Interviewer: The target is an HTH hxlR-type domain-containing protein from Chloroflexota: MPEACATTPMGRAIRLIGDAWILLIIINLLRGPKRFNELQAFMGHISSKTLTQRLRVLEEMGFVQRRAFLEIPPRVEYHLTEKGQEFGEVIAAIEQFAQKNLSGLVEATKTGEPL

The starting nanobody, numbered sequentially along its chain, is: QVQLQESGGGLVQAGGSLRLSCAASGSLSSDSQMGWYRQAPGKEREFVAGILSSGVTDYADSVKGRFTISRDNAKNTVYLQMNSLKPEDTAVYYCAVFPDYRGDDVSEDEDDMDYWGQGTQVTVSS

Folding the sequences together gives this model.
């Protein structure tokens, strides 16, 4: 296993894209800000410990911002940053690949550019 | 990295009250959760109450209205005031901590808790 691949920008991207929880968080936040419990509900069986860890990584990398609102009771939301929004192109490419190759049928009429 | 010490357990008659305390050594994040679980003989450990550093609380249905959880963030100490005690409250009570929790509502999942106290016995006689 080459260590040089693991330390490059491409290697770091592969580790992010290869983490299904990271991708699911991004997919949900592309649709707007979410509370922790809303993310957890959309993502099915993710534990609070795992979701906490993944959100922390995304915050540290500058993809996600945690916002605490002064309310009663207190509310916390997670937002994509401008940097995080750039993941949208990666998600769109995954969606196109999945539609073409993983739907169980090949769409015979699709010949054009991505939507 | 965090050590927990419970106190306040003991023997009490039904209808009585006890106050449990749990002091945490070490640093907790501003978002941490502290709470209490209990295990009666022959039963699985169950969630009792939890509290976030923000003050948000949650309780098991079986203890609502009788138990009150509170927290002193300056002392890293969580308290459980147990009133109107019943024989079915007899159990070992465990303090538990989720030190870096990022949610805004209490987690009841014991697998999320990273640190556990050794437990304190509460016995309620009829």
């Amino acid at each position: 296993m080459p260590e040089a691949c693991a330390t490059t920008p491409m290697g770091r991207a592969i580790r992010l894209i290869g983490d299904a929880w990271i991708l699911l968080i991004i997919i949900n936040l592309l649709r707007g800000p979410k509370r922790f419990n809303e993310l957890q509900a959309f993502m099915g069986h993710i534990s609070s410990k795992t979701l906490t860890q993944r959100l922390r990584v995304l915050e540290e990398m500058g993809f996600v911002q945690r916002r605490a609102f002064l309310e009663i009771p207190p509310r916390v939301e997670y937002h994509l940053t401008e940097k995080g929004q750039e993941f949208g192109e990666v998600i769109a490419a995954i969606e196109q690949f999945a539609q073409k190759n993983l739907s169980g049928l090949v769409e015979a009429t699709k010949t054009g550019e991505p939507l | 990295q965090v050590q927990l010490q419970e106190s306040g357990g003991g023997l009490v008659q039904a209808g009585g009250s006890l106050r449990l305390s749990c002091a945490a050594s070490g640093s907790l994040s501003s978002d941490s959760q502290m709470g209490w679980y209990r295990q009666a003989p022959g039963k699985e450990r169950e969630f009792v109450a939890g509290i976030l550093s923000s003050g948000v609380t949650d309780y098991a249905d079986s203890v609502k209205g009788r138990f009150t959880i509170s927290r002193d963030n300056a002392k890293n100490t969580v308290y459980l005031q147990m009133n109107s005690l019943k024989p079915e409250d007899t159990a070992v009570y465990y303090c538990a901590v989720f030190p870096d929790y990022r949610g805004d509502d209490v987690s009841e999942d014991e697998d999320d808790m990273d640190y556990w106290g050794q437990g304190t016995q509460v016995t309620v006689s009829s």

Designer: Every structure and binding outcome here is a computational prediction, not a measurement.

Interviewer: The first mutant is Gly103 to Phe in the binder's CDR3, where glycine just grazes the target's Phe36. What happens?

Designer: The calculation strongly disfavors it and finds no reliable binding pose. The loop may need glycine's small size or flexibility.

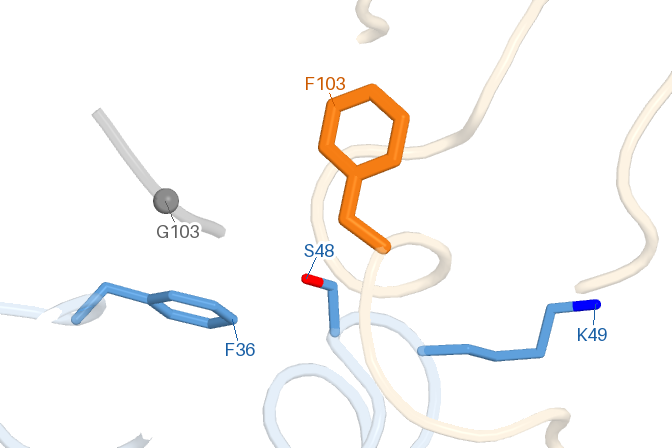
Gly103 to Phe, overlaid on the earlier pose near Phe36, Ser48 and Lys49, with the old side chain gray, the new orange and target residues blue. These views use one predicted model apiece and draw its polar contacts as dashes; the text counts only contacts that most of the models share.

Interviewer: And Arg102 to Phe? The arginine lies against the target's Phe36 and Thr52, makes backbone hydrogen bonds with Thr52 and Tyr78, and pairs with Glu59, close to the positive Arg56 and Arg66.

Designer: Predicted affinity increases, making this the best design so far. The ring contacts the target's Phe36, Thr52, Leu55, Arg56, Arg66 and Tyr78. Broader packing and relief from charge repulsion probably outweigh losing the salt bridge and the Tyr78 bond.

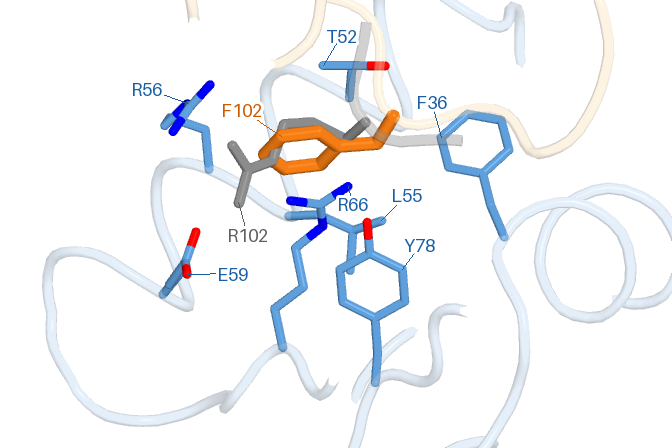
Arg102 to Phe amid the target's Phe36, Thr52, Leu55, Arg56, Glu59, Arg66 and Tyr78.

Interviewer: Building on that, what about Tyr101 to Phe with Asp114 to Glu? Tyr101 rests on the target's Phe36 and Ser48, and Asp114 forms a salt bridge with its Lys49.

Designer: The modelled interaction gets much weaker. Both replacements keep those contacts, though the binder's Asp111 loses a backbone hydrogen bond to Lys49. That hardly explains so large a drop, and either swap could be responsible.

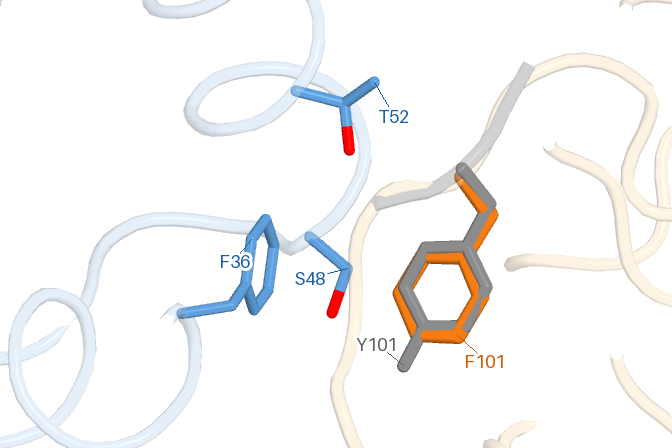
Tyr101 to Phe beside the target's Phe36, Ser48 and Thr52.

Interviewer: Suppose Tyr101 to Trp accompanies Phe102 to Tyr, changing both rings that lie against the target's Phe36.

Designer: That is predicted to be highly deleterious, with no dependable pose. Extra bulk at 101 or a poorly accommodated hydroxyl at 102 might be the cause.

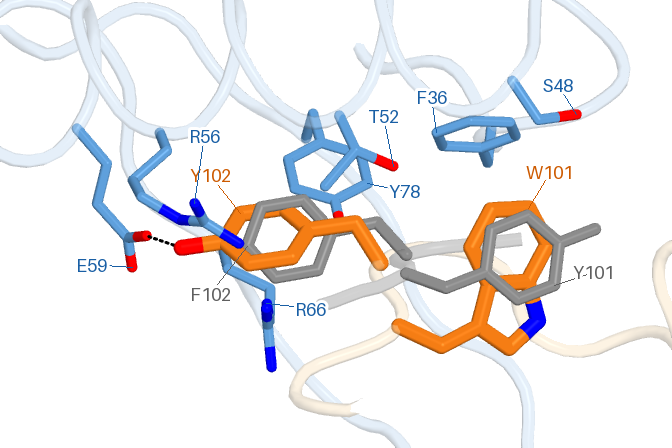
Tyr101 to Trp and Phe102 to Tyr, with the target's Phe36, Ser48, Thr52 and Tyr78.

Interviewer: How does Gly103 to Tyr fare? The glycine now lightly brushes the target's Phe36 and Asn37.

Designer: Predicted affinity falls sharply, and the binder cannot be placed confidently. Together with the phenylalanine result, this suggests the loop cannot accommodate a ring here.

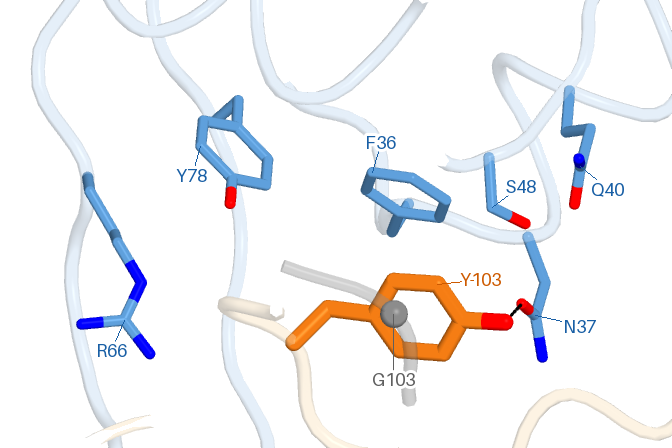
Gly103 to Tyr near the target's Phe36, Asn37 and Gln40.

Interviewer: Next is Phe98 to Tyr with Asp105 to Ser, both in CDR3. Phe98 leans on the target's Ser48 and Lys49, while Asp105 hydrogen-bonds to its Asn37.

Designer: The pair is heavily disfavored by the calculation, leaving the pose uncertain. The added hydroxyl may fit badly, or serine may be too short to reach Asn37.

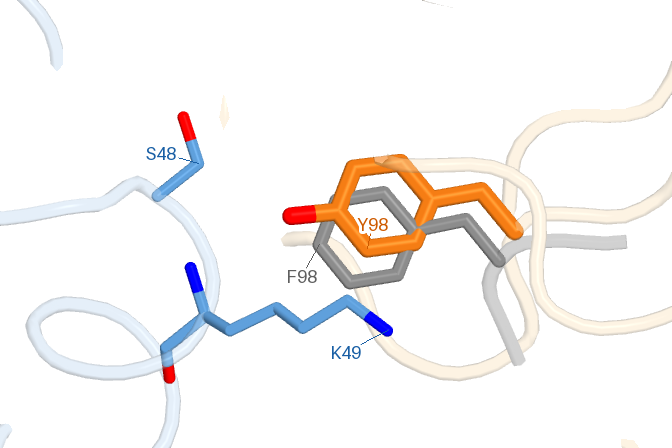
Phe98 to Tyr beside the target's Ser48 and Lys49.

Interviewer: What about Phe98 to Val alone, at that same contact?

Designer: The modelled interaction is far weaker, with no trustworthy pose. A short, branched side chain probably cannot cover the target's Ser48 and Lys49 as the ring does.

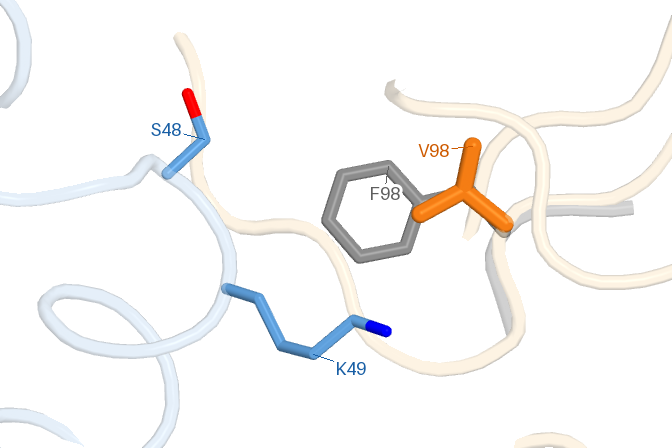
Phe98 to Val with the target's Ser48 and Lys49.

Interviewer: CDR3's Asp111 makes a backbone hydrogen bond with the target's Lys49. What does Asp111 to Tyr do?

Designer: Predicted affinity drops steeply, and no convincing pose emerges. A backbone bond alone doesn't explain that, but the aspartate may shape the loop or complement the nearby positive charge.

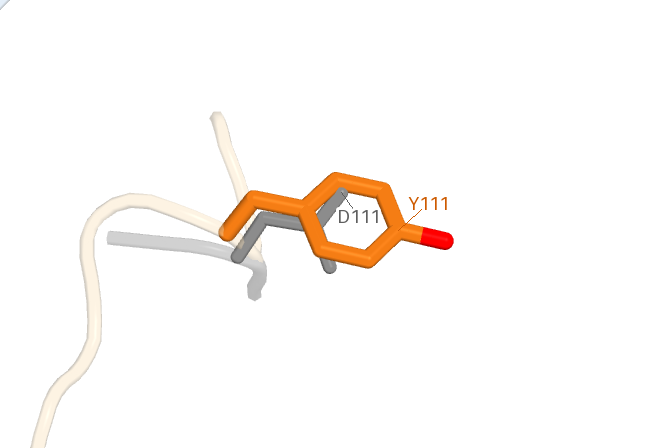
Asp111 to Tyr, with no target residue near enough to draw.

Interviewer: Take Ser29 to Val in CDR1 with Asp104 to Arg in CDR3. Ser29 hydrogen-bonds to the target's Arg56, and Asp104 has a salt bridge to Arg35 and a bond to Asn37's backbone.

Designer: This mutant is predicted to be deleterious. Val29 has no steady contact, and Arg104 stays against Asn37 but loses the salt bridge. The binder's Asp31 also lets go of the target's Arg66, and Phe102 shifts away from Phe36. Placing a positive charge near Arg35 plausibly contributes, though the swaps aren't separated.

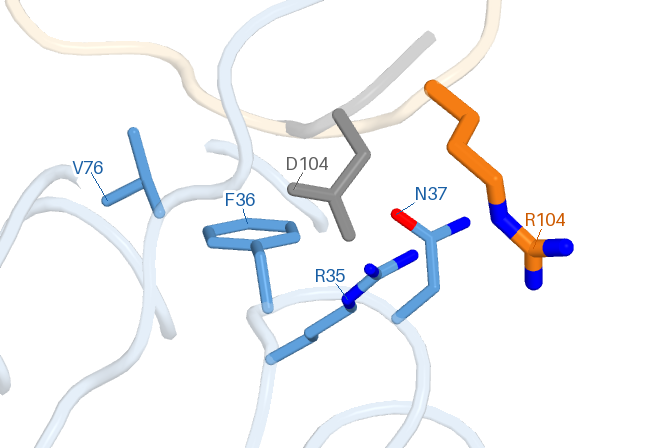
Asp104 to Arg among the target's Arg35, Phe36, Asn37 and Val76.

Interviewer: And Asp31 to Phe? That CDR1 aspartate forms a salt bridge with the target's Arg66.

Designer: The calculation disfavors it. Phe31 finds no lasting partner, and the binder's Phe102 loses touch with Arg66 too. The acid may help hold that arginine against the ring at 102.

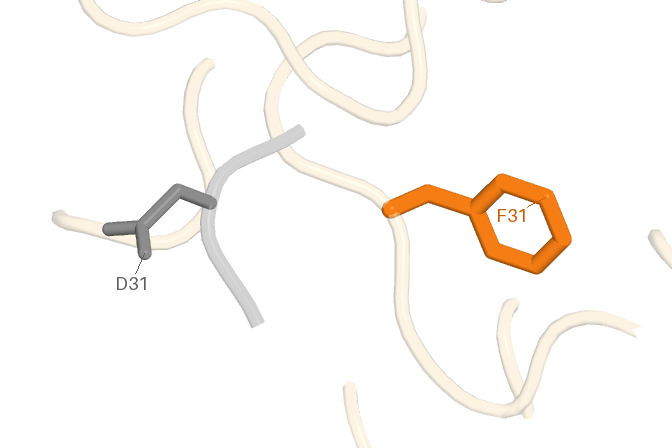
Asp31 to Phe, with the earlier binder overlaid on the new pose and no target residue near enough to draw.

Interviewer: What of Ser54 to Thr with Phe98 to Leu? Ser54, in CDR2, skims the target's Pro74, and Phe98 covers its Ser48 and Lys49.

Designer: The modelled interaction gets weaker. Thr54 still only skims Pro74, while Leu98 merely brushes Lys49, and the binder's Tyr101 slips off the target's Phe36. Reduced packing at 98 is the likelier cause, consistent with the valine result.

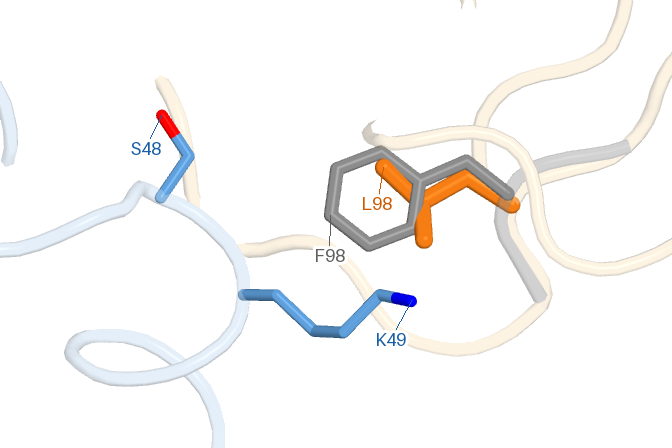
Phe98 to Leu next to the target's Ser48 and Lys49.

Interviewer: Now consider Phe102 to Trp with Asp112 to Ser. Phe102 sits among the target's Phe36, Leu55, Tyr78 and their neighbors, while Asp112, also in CDR3, hardly reaches Ser48 and Lys49.

Designer: Predicted affinity increases greatly, and this becomes the best design so far. Trp102 keeps the phenylalanine's contacts, reaches the target's Glu59 and restores the backbone bond with Tyr78. Ser112 hydrogen-bonds to the backbones of Ser48 and Lys49. The binder's Ser107 also gains a bond to Ser48, and Asp104 moves from the target's Asn37 to Val76. A fuller pocket and a closer-fitting loop could both contribute.

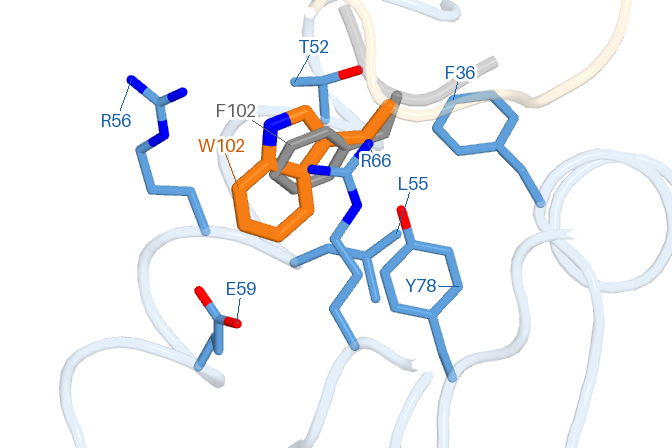
Phe102 to Trp amid the target's Phe36, Thr52, Leu55, Arg56, Glu59, Arg66 and Tyr78.

Interviewer: From there, how about Asp100 to Ala with Tyr101 to Gly? Asp100 pairs with the target's Arg56, and Tyr101 rests on its Phe36 and Ser48.

Designer: The calculation is strongly against it and yields no credible pose. Removing a charge partner and an aromatic contact together probably undermines the loop around Trp102.

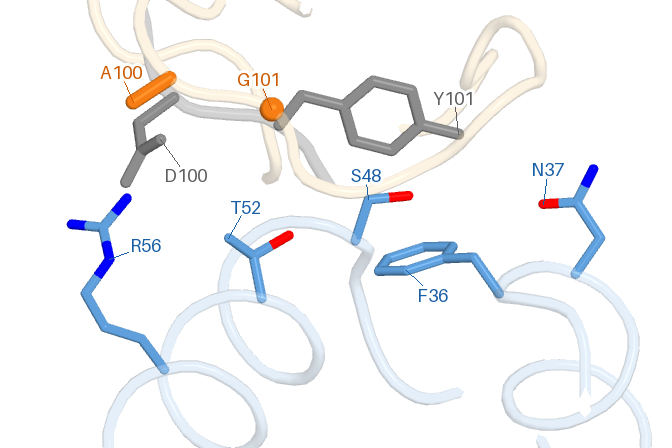
Asp100 to Ala and Tyr101 to Gly, with the target's Phe36, Ser48, Thr52 and Arg56.

Interviewer: And Pro99 to Gln with Asp100 to Glu? The proline has no regular target contact, and the aspartate has that salt bridge to Arg56.

Designer: This is predicted to be beneficial and is now the best design so far. Glu100 keeps the salt bridge and also lies against Arg56, while Gln99 makes no steady contact. The longer acid may fit better, or removing proline may relax the loop.

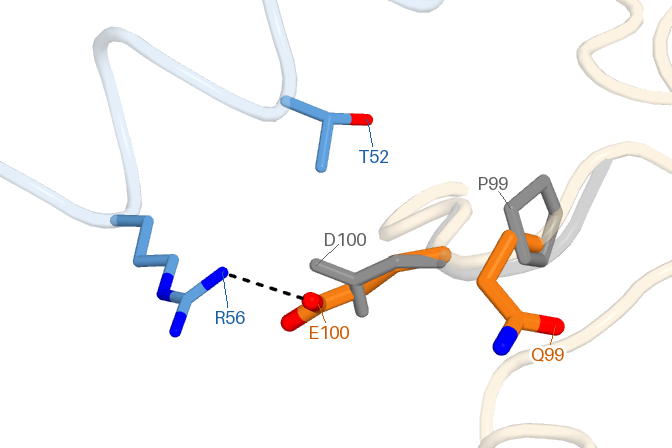
Pro99 to Gln and Asp100 to Glu near the target's Thr52 and Arg56.

Interviewer: What follows from Asp31 to Tyr with Asp109 to Thr? Asp31 pairs with the target's Arg66, and CDR3's Asp109 hydrogen-bonds to the backbone of its Ser48.

Designer: Predicted affinity decreases dramatically, and the pose becomes unreliable. Losing two acids facing a positively charged surface is a plausible reason, but their shares are unknown.

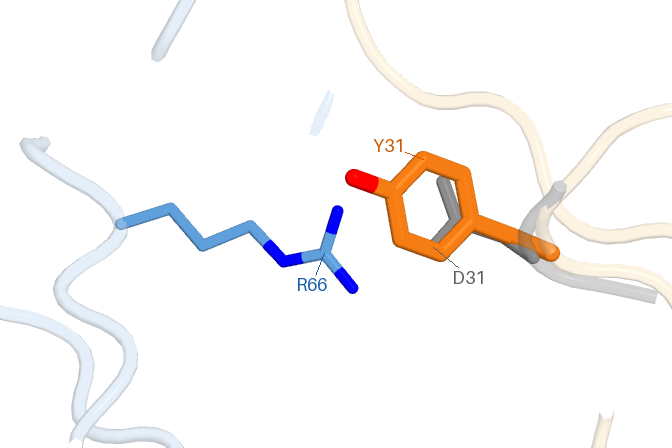
Asp31 to Tyr, overlaid on the earlier pose beside the target's Arg66.

Interviewer: And Asp31 to Gly with Trp102 to Phe? Both original residues touch the target's Arg66, the tryptophan as part of its broad pocket.

Designer: The modelled interaction weakens. Gly31 has no stable contact, and Phe102 keeps its backbone bonds but reaches neither Glu59 nor Arg66. Both swaps may cost something, since each gives up contact with that arginine.

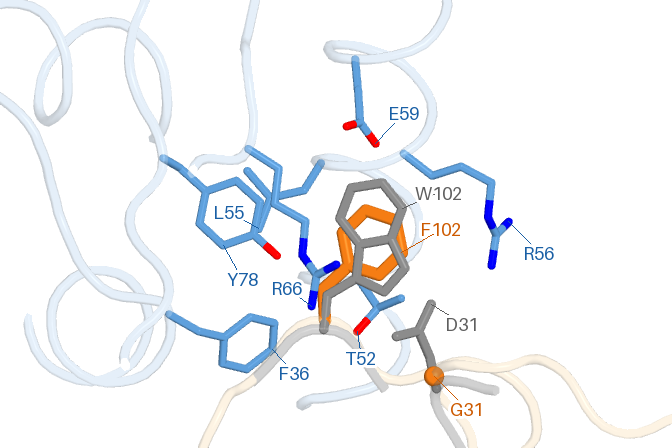
Asp31 to Gly and Trp102 to Phe, with the target's Phe36, Glu59, Arg66 and Tyr78.

Interviewer: In CDR2, Val56 sits against the target's Pro74. What about Val56 to Leu?

Designer: It is predicted to be neutral, so valine stays. Leucine contacts the target's Pro73 instead, apparently trading one small hydrophobic contact for another.

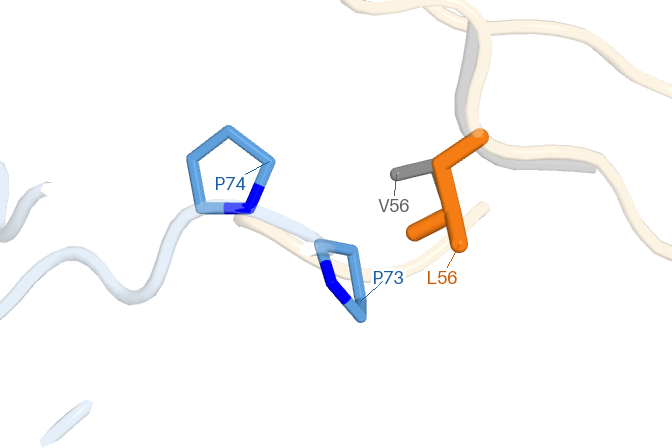
Val56 to Leu beside the target's Pro73 and Pro74.

Interviewer: And Ser54 to Gln, where the serine only grazes the target's Pro74?

Designer: Predicted affinity is about the same, and serine stays. Glutamine makes fuller contact with Pro74, which seems to matter little at this edge.

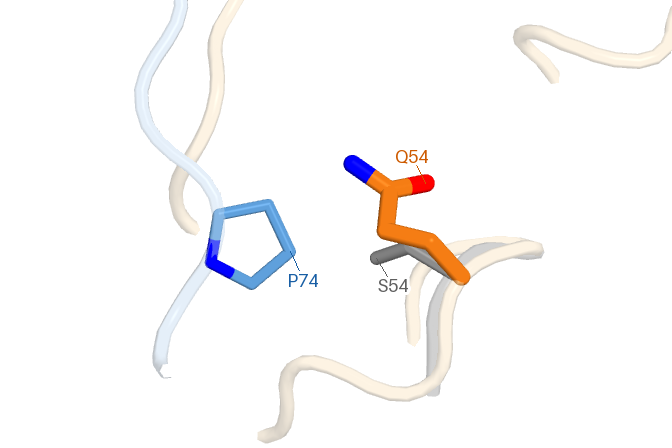
Ser54 to Gln beside the target's Pro74.

Interviewer: Which design is best overall?

Designer: The one carrying Pro99 to Gln, Asp100 to Glu, Arg102 to Trp and Asp112 to Ser. Its interface is confidently modelled, and its predicted affinity is far above the starting design's.

Its sequence is: QVQLQESGGGLVQAGGSLRLSCAASGSLSSDSQMGWYRQAPGKEREFVAGILSSGVTDYADSVKGRFTISRDNAKNTVYLQMNSLKPEDTAVYYCAVFQEYWGDDVSEDEDSMDYWGQGTQVTVSS

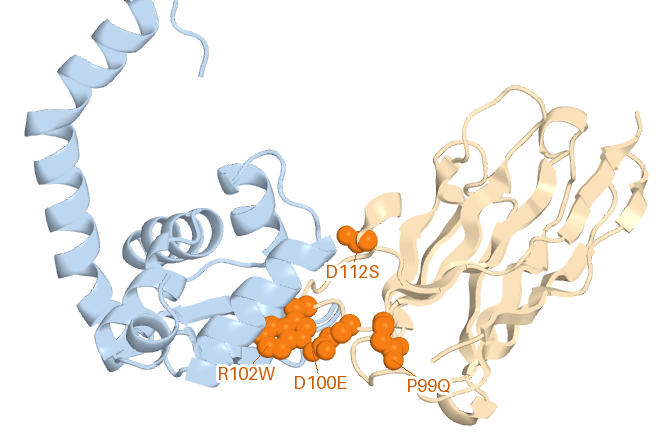
The final complex, with the target pale blue, the binder pale orange and the changed side chains as orange spheres.

Interviewer: What does this target want from a binder?

Designer: The predictions favor an interface carried by CDR3, with a large aromatic at 102 filling the pocket around the target's Phe36, Leu55 and Tyr78. Tryptophan does best there, in company with Ser112. Phe98 and Tyr101 provide flanking rings against the target's Ser48, Lys49 and Phe36.

Around that core, they favor acids facing the target's positive residues: Asp31 with Arg66, Glu100 with Arg56, Asp104 with Arg35 and Asp114 with Lys49. Small polar residues at binder positions 105, 107, 109 and 112 supply hydrogen bonds, while CDR2 positions 54 and 56 appear more tolerant.

The calculations argue against rings replacing Gly103, Asp31 or Asp111, a smaller side chain at 98, and positive charge beside the target's arginines. Even conservative swaps deserve caution in this loop, since the mutant pairing Phe101 with Glu114 keeps nearly all its contacts yet is strongly disfavored.